The target is a WXG100 family type VII secretion target from Nocardia.

Target sequence: MSRHRVDTEALDALNAQLRGLLGFTDDQLTQIQQRMNLLHNGHGTSGPWTGDTADAARTTMDTWNAGAQKMRDGLAKMEAAGKTAHDSYTSTFAAILARLDRGPAPEGGPR

Starting binder, a 65-residue minibinder: SNEKLKELAEEIKKFLKERKEEQKKEEEAAGGDEDPAEDLMRLIKRSKKLLKDVIKYYKKYVEAL

Computed backbone of the complex, before any changes:
């Protein structure tokens, strides 16, 4: 943890960039979710996309959506409170990162 | 410190610009009909890498405070 207060102007600039990055990520997630739902239900194709690969992709995206929402919530809380809540959100993001690194590939993974 | 915060903001801004440029180049290169499921899996893989980097930048933000 840093030992000094930060300027509101510098923090505002950084928060604007983080918010932009999260917005770009959210747009990607939204596109993927919409395409996945259409493929799963058969819309836009001659049959529904189902099976183990489709199920793994959906599970991964559900985890990702939950993590993205927690990141937005954490950013909003940090904007409002400075550093007060960051320890709990840092632990939360570490858990999300671990889940995303595993992905939908069930091929015997790392140790 | 304020210098660390400003440097991180610029780093994230550059990262975003590069990602948007890469996405544009990939869209320009993808001119044919692709299997929708394979295209979707490619998007998922790329976005997984993106989210990993986003979480990394958030950790750097916390450490800079």
């Amino acid at each position: 943890m840093s030992r000094h207060r930060v300027d509101t102007e510098a923090l505002d600039a950084l928060n604007a960039q983080l918010r932009g990055l999260l917005g770009f990520t959210d747009d990607q997630l939204t596109q993927i979710q919409q395409r996945m739902n259409l493929l799963h239900n058969g819309h836009g194709t001659s049959g529904p996309w189902t099976g183990d690969t489709a199920d793994a992709a959906r599970t991964t995206m559900d985890t990702w959506n939950a993590g993205a929402q927690k990141m937005r919530d954490g950013l909003a809380k940090m904007e409002a409170a400075g550093k007060t809540a960051h320890d709990s959100y840092t632990s939360t993001f570490a858990a999300i990162l671990a889940r995303l690194d595993r992905g939908p590939a069930p091929e015997g993974g790392p140790r | 410190s304020n210098e660390k915060l400003k440097e991180l903001a610029e780093e994230i801004k550059k990262f975003l610009k590069e990602r948007k440029e890469e996405q544009k180049k990939e869209e320009e290169a993808a001119g044919g009909d692709e299997d929708p499921a394979e295209d979707l899996m490619r998007l998922i893989k790329r976005s997984k890498k993106l989210l990993k980097d986003v979480i990394k930048y958030y950790k750097k933000y916390v450490e800079a405070l």

Everything said here about structure and binding comes from computational predictions, not measurements.

Q: In round 1, is the binder predicted to bind better with arginine in place of Ala9, glycine in place of Leu50 and lysine in place of Tyr57?

A: No, predicted binding falls sharply. Originally, Ala9 in the binder's first helix touches the target's Leu14, while Leu50 and Tyr57 in its second cover the target's Phe24, Thr25 and Leu21. The variant cannot be placed reliably, so its contacts are unknown. Charges beside leucines and a helix-weakening glycine are all plausible liabilities.

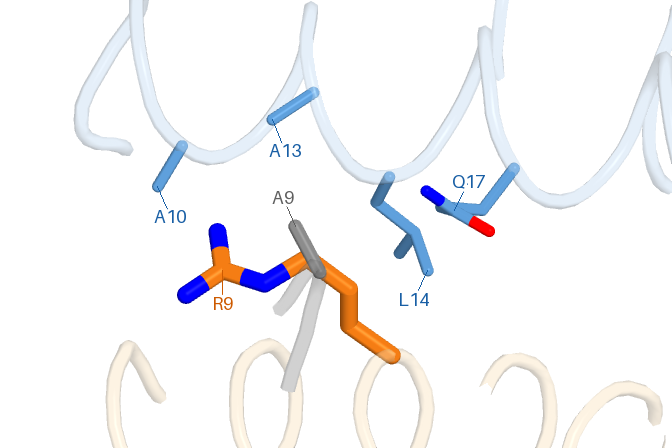
Arginine in place of Ala9 near the target's Ala10, Ala13, Leu14 and Gln17, with the old side chain gray, the new one orange and target residues blue. Throughout, dashed lines are the polar contacts of just the one model drawn; the text follows the consensus of the predictions, so the two can differ.

Q: In round 2, would asparagine in place of Ala9, arginine in place of Gln23 and lysine in place of Ala64 likely compromise the binder's hold?

A: Yes, the predicted hold is far weaker, and no dependable complex emerges. Gln23 originally hydrogen-bonds to the target's Gln28, and Ala64 has no steady partner. Both rounds put a larger, polar residue against the target's Leu14, which may be unwelcome, but neither isolates that mutation. The starting design stays.

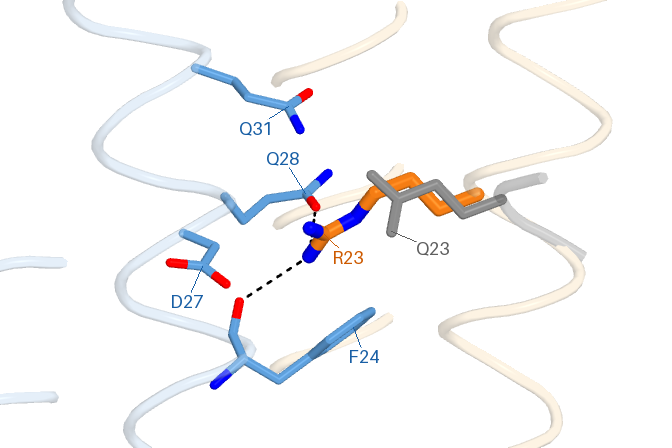
Arginine in place of Gln23, with the target's Phe24, Asp27, Gln28 and Gln31.

Q: In round 3, does glutamate in place of Ala37 compromise binding relative to the best design so far?

A: No, it is a predicted improvement. Near the start of the binder's second helix, alanine simply rests against Trp49 in a target loop. Glutamate keeps that contact and adds a hydrogen bond to the tryptophan, which may explain the gain. The binder's Ile44 also reaches the target's Trp64. Glu37 is carried forward.

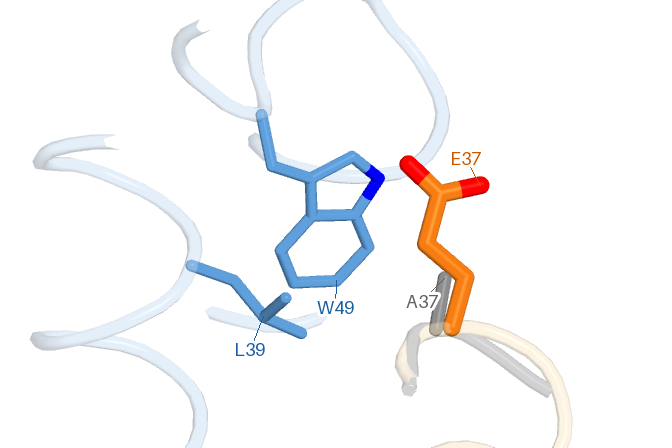
Glutamate in place of Ala37, with the target's Leu39 and Trp49.

Q: In round 4, how would glutamine in place of Leu5, isoleucine in place of Leu50 and tyrosine in place of Leu51 change the interaction?

A: Predicted binding barely changes. Gln5 keeps leucine's contacts with the target's Ala10, Leu11 and Leu14, adding a hydrogen bond to the Leu11 backbone. Ile50 retains the target's Phe24 but loses Thr25 and Gln28. Tyr51 stays against the target's Trp64, trading Thr25 and Leu100 for Met71. Gains and losses may cancel, and nothing is adopted.

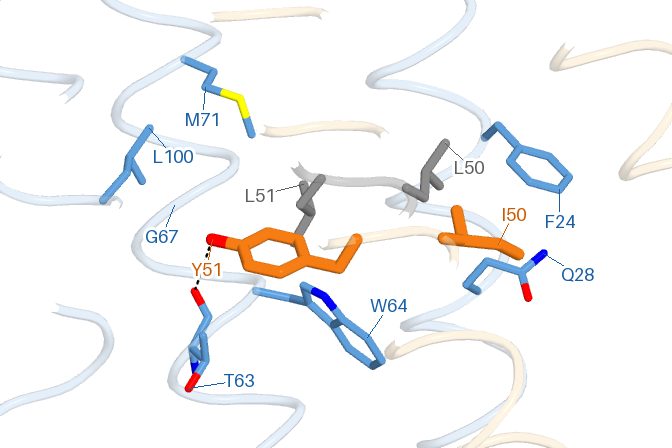
Tyrosine in place of Leu51 and isoleucine in place of Leu50, with target residues including Phe24, Trp64 and Met71.

Q: In round 5, is the interaction likely to be reinforced by glutamate in place of both Asp39 and Lys48, and leucine in place of Tyr57?

A: No, it is predicted to be undermined, so none is kept. Glu39 preserves the salt bridge to the target's Arg35, and Leu57 still touches the target's Leu21. The larger change is at binder position 48: lysine lies against the target's Trp64 and hydrogen-bonds to the backbone of Leu100 and Asp101, whereas glutamate bonds to Thr60 instead. That rearrangement or the missing tyrosine ring could be responsible.

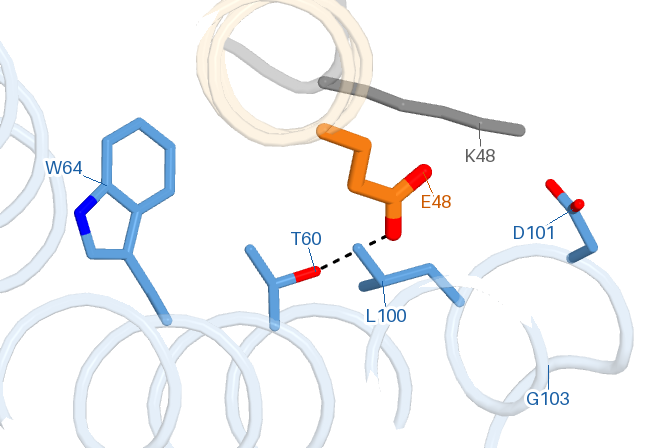
Glutamate in place of Lys48, with the target's Thr60, Trp64, Leu100, Asp101 and Gly103.

Q: In round 6, what would you expect from glutamine in place of Leu5, tyrosine in place of Leu51 and phenylalanine in place of Tyr58?

A: Stronger predicted binding, and all three are carried forward. Gln5 again bonds to the backbone of the target's Leu11, and Tyr51 lies along the target's Trp64, Gly67 and Met71. Phe58 gives up tyrosine's hydrogen bond to the target's Leu75 backbone but nestles among Leu18, Leu22, Met71, Leu75, Phe93 and Leu97. Such oily surroundings plausibly suit a ring without a hydroxyl. Comparison with round 4 points toward Phe58, although Ile50 may have masked a benefit there.

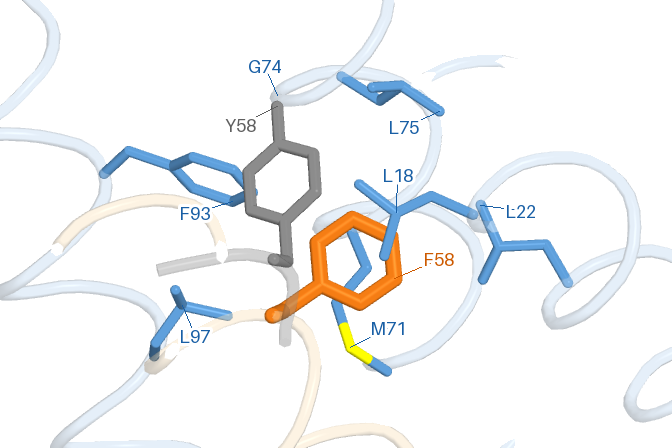
Phenylalanine in place of Tyr58, with target residues including Leu18, Leu22, Leu75 and Phe93.

Q: In round 7, do lysine in place of Leu16, isoleucine in place of Gln23 and glutamate in place of Leu40 enhance binding?

A: No, they reduce predicted binding and are dropped. Lys16 loses leucine's contact with the target's Phe24, and Ile23 touches the target's Gln28 without the former hydrogen bond. Leu40 spans the target's Ile32, Arg35, Met36, Leu39 and Trp49; Glu40 here meets only Trp49, by a hydrogen bond, and Thr53. Lost nonpolar contact is a likely cost, though it cannot be assigned to one mutation.

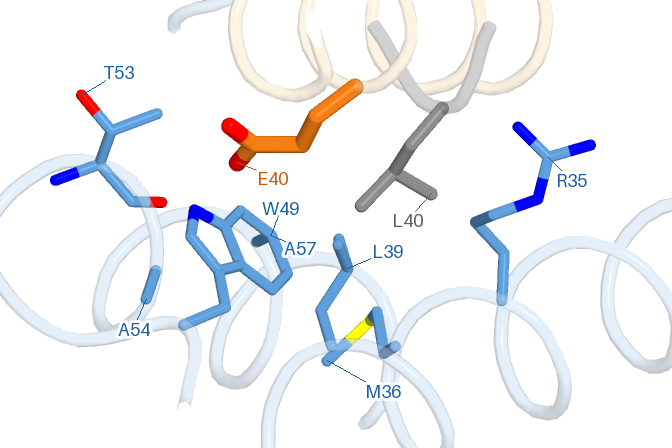
Glutamate in place of Leu40, with target residues including Arg35, Met36, Trp49 and Thr53.

Q: In round 8, would lysine in place of Leu40, phenylalanine in place of Tyr51 and asparagine in place of Leu65 likely loosen the hold?

A: Yes, greatly according to the prediction, so the best design so far stands. Lys40 retains only the target's Met36 and Trp49, and its charge may be repelled by Arg35. Phe51 exchanges the target's Trp64 for Leu100. At the binder's tip, Asn65 abandons the target's Met78 and His86 and merely grazes Leu11 and Leu14. Any of these could contribute.

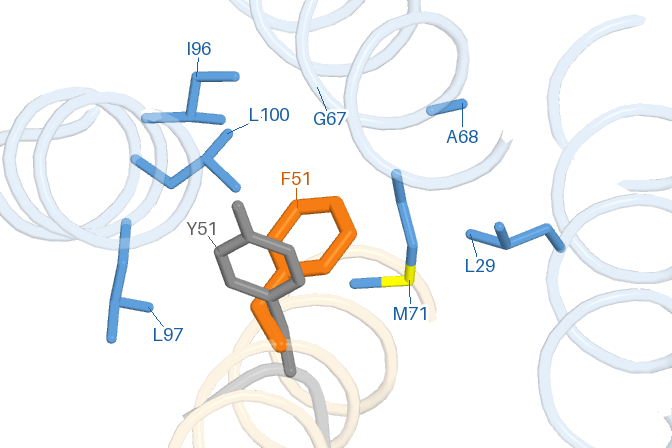
Phenylalanine in place of Tyr51, with the old binder laid onto the new pose, near target residues including Gly67, Met71 and Leu100.

Q: In round 9, does glutamate in place of Asp39, on its own, compromise binding?

A: No, it roughly matches the best design so far in predicted binding and is not adopted. Either acid forms a salt bridge with the target's Arg35, so the extra length appears to add nothing.

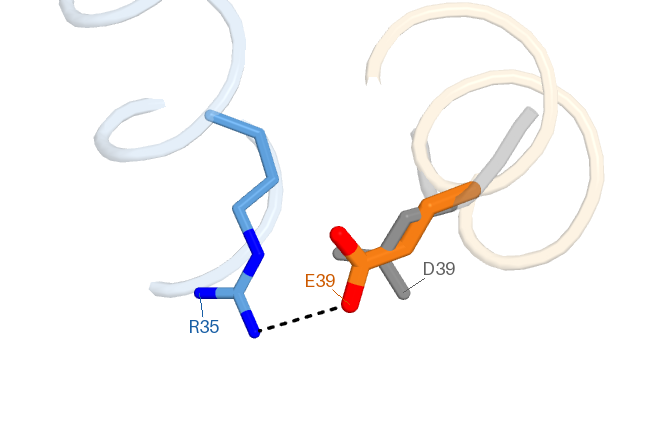
Glutamate in place of Asp39, with the target's Arg35.

Q: In round 10, how would glutamate in place of Lys48 alone change the interaction?

A: It is predicted to make little difference and is not retained. In this design the binder's Lys48 touches only the target's Trp64, and glutamate does likewise, so the charge seems unimportant. This casts suspicion on Leu57 in round 5, although Lys48 had backbone hydrogen bonds to lose in that earlier design.

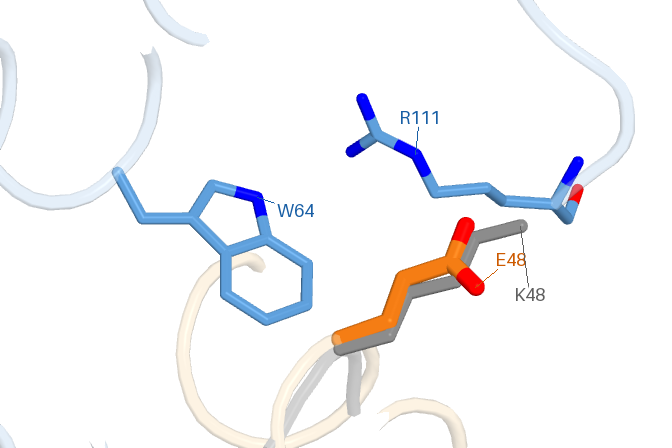
Glutamate in place of Lys48, with the target's Trp64 and Arg111.

Q: In round 11, is the interaction likely to be reinforced by valine in place of Gln23?

A: No, the prediction leaves it about as it is, and glutamine stays. Valine forfeits the hydrogen bond to the target's Gln28 and only brushes that residue and Phe24. The bond therefore seems dispensable, perhaps because water can satisfy these polar groups equally well.

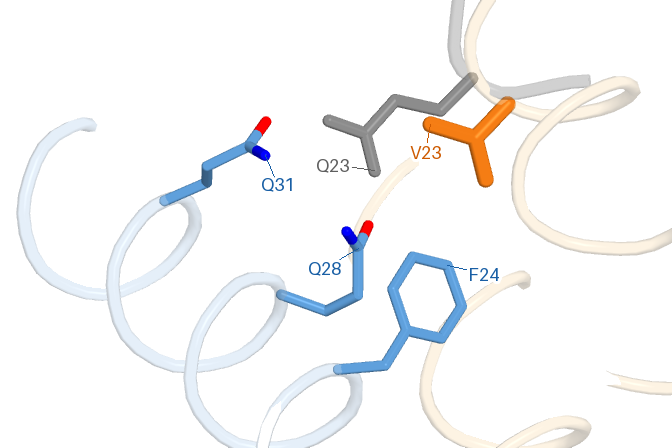
Valine in place of Gln23, with the target's Phe24, Gln28 and Gln31.

Q: In round 12, what would you expect from glutamate in place of both Leu40 and Lys48, and leucine in place of Val62?

A: Predicted binding strengthens, and all three are carried forward. Unlike in round 7, Glu40 keeps leucine's contacts, adding a salt bridge to the target's Arg35 and a hydrogen bond to the Met36 backbone. Glu48 stays against the target's Trp64. Val62 reaches only the target's Phe93, whereas the longer leucine also meets Thr90, Ala94 and Leu97. Since Glu48 alone is neutral, the gain probably involves Glu40, Leu62 or both.

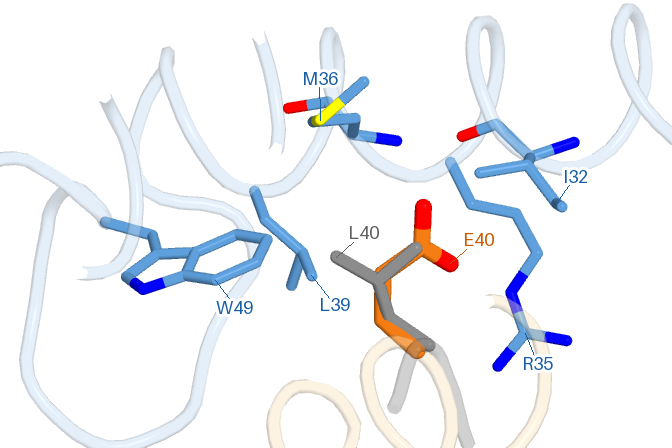
Glutamate in place of Leu40, with the target's Ile32, Arg35, Met36, Leu39 and Trp49.

Q: In round 13, do methionine in place of Glu40, arginine in place of Phe58 and phenylalanine in place of Tyr61 enhance binding?

A: No, predicted binding drops steeply, the binder shifts position, and none is kept. Met40 cannot form the salt bridge to the target's Arg35. Arg58 leaves the hydrophobic pocket and touches only the target's Met78, plausibly because burying a charge is costly. Phe61 stays against the target's Leu14, Leu18 and Met78 but lacks the hydroxyl that bonds to Asn15.

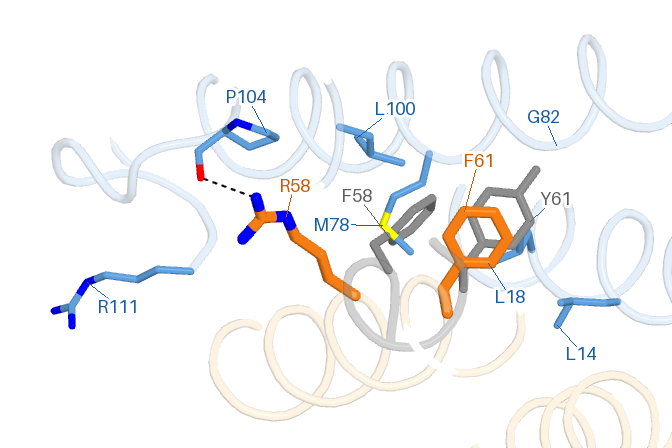
Phenylalanine in place of Tyr61 and arginine in place of Phe58, with target residues including Leu14, Leu18 and Met78.

Q: In round 14, would leucine in place of Ile44, isoleucine in place of Val54 and leucine in place of Phe58 likely compromise the hold?

A: Yes, the modelled hold weakens, and these are set aside. Leu44 moves from the target's Ile32 and Trp64 to Met36, Ala57 and Met61, and the binder's Glu40 loses its salt bridge. Ile54 gains the target's Leu22 and Thr25, but Leu58 falls short of Leu22 and Leu75. All three remain hydrophobic, suggesting that shape matters too.

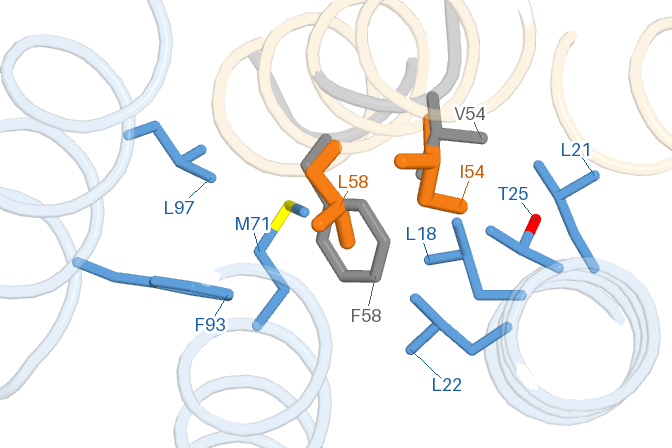
Leucine in place of Phe58 and isoleucine in place of Val54, with target residues including Leu18, Leu22, Thr25 and Met71.

Q: In round 15, do alanine in place of Phe58 and methionine in place of both Tyr61 and Leu62 compromise binding?

A: Yes, predicted binding suffers heavily, so the best design so far remains. Ala58 scarcely reaches the target's Phe93 and Leu97, presumably leaving the pocket underfilled. Met61 loses the target's Leu14, Leu75 and the hydrogen bond to Asn15, while Met62 keeps most of leucine's contacts. Removing the two aromatic rings is the likeliest cause.

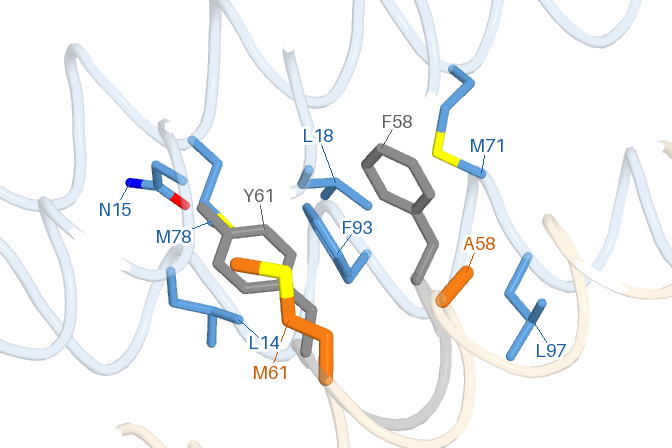
Methionine in place of Tyr61 and alanine in place of Phe58, with target residues including Asn15, Leu18, Phe93 and Leu97.

Q: In round 16, how would glutamate in place of Leu8, valine in place of Ala9 and asparagine in place of Tyr51 change the interaction?

A: They are predicted to weaken it greatly and are discarded. Leu8 and Ala9 normally meet the target's Leu14, and Tyr51 covers its Trp64 and Met71. With no trustworthy arrangement for the variant, explanation is guesswork: polar groups may suit these surfaces poorly, and branched valine may crowd alanine's space.

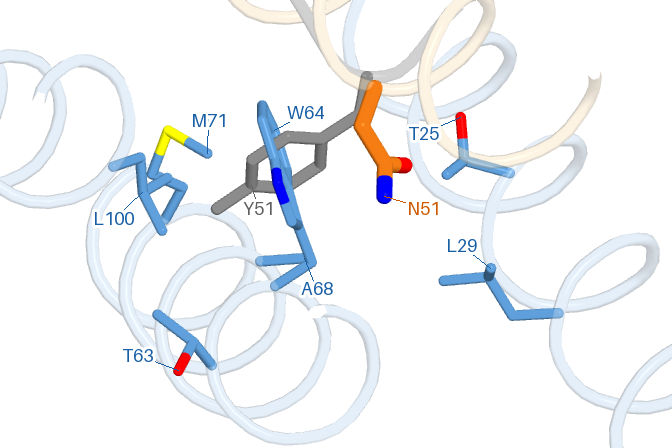
Asparagine in place of Tyr51, with target residues including Trp64, Met71 and Leu100.

Q: In round 17, is the interaction likely to be reinforced by proline in place of Ile12, threonine in place of Leu16 and phenylalanine in place of Tyr57?

A: No, it is predicted to be badly undermined, and none is adopted. All three original residues touch the target's Leu21, with Ile12 also reaching Leu18 and Leu16 reaching Phe24. The new contacts are too uncertain to read. Proline, which interrupts helical hydrogen bonding, may well distort the binder's first helix.

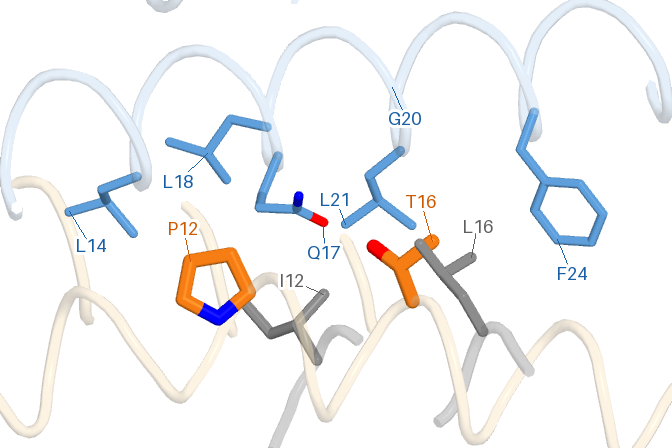
Proline in place of Ile12 and threonine in place of Leu16, with target residues including Leu18, Leu21 and Phe24.

Q: In round 18, what would you expect glycine in place of Leu62 to do to binding?

A: Weaken it greatly, by prediction, so leucine stays. Glycine loses the target's Phe93, Ala94 and Leu97 and keeps only a faint touch on Thr90. This lone mutation shows that the position matters in the model, probably through side-chain packing, though glycine may also loosen the helix.

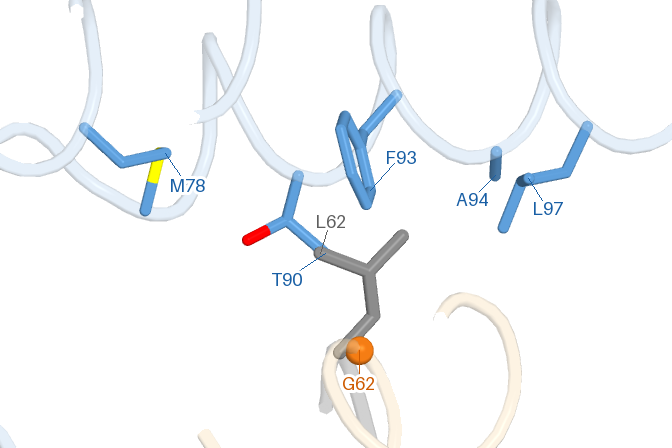
Glycine in place of Leu62, with the target's Met78, Thr90, Phe93, Ala94 and Leu97.

The best design overall is the one from round 12, carrying Gln5, Glu37, Glu40, Glu48, Tyr51, Phe58 and Leu62. It is predicted to bind far better than the start, with a confidently modelled interface.

Final sequence: SNEKQKELAEEIKKFLKERKEEQKKEEEAAGGDEDPEEDEMRLIKRSEKLYKDVIKYFKKYLEAL

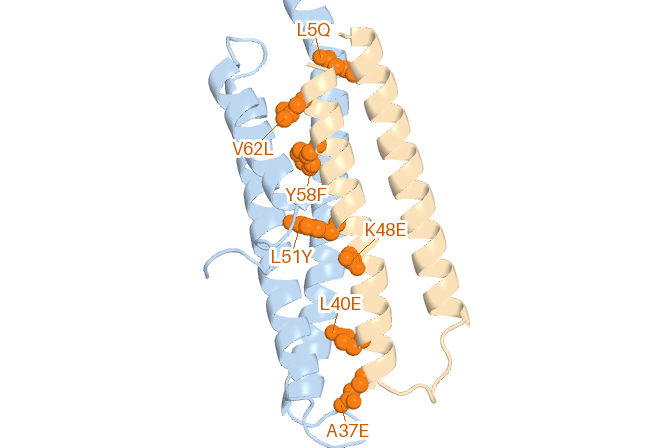
The final complex, with the target pale blue, the binder pale orange and side chains that differ from the start as orange spheres.

For this target, the predictions favor two intact helices with closely fitted hydrophobic faces. On the binder's second helix, they favor phenylalanine at 58 in the pocket around the target's Leu18, Leu75 and Phe93, leucine at 62 against Phe93 and Leu97, and tyrosines at 51 and 61, the latter bonding to the target's Asn15. On the first, they favor Leu8, a small Ala9, Ile12 and Leu16 along the target's Leu14, Leu21 and Phe24. Of these, only position 62 is tested alone.

Acidic side chains are favored at binder position 37, beside the target's Trp49, and at 40 when it can reach the target's Arg35. Positions 23, 39 and 48 tolerate the substitutions tried singly. The predictions argue against charges on the hydrophobic patches, smaller residues at 58 or 62, and glycine or proline within the binding helices.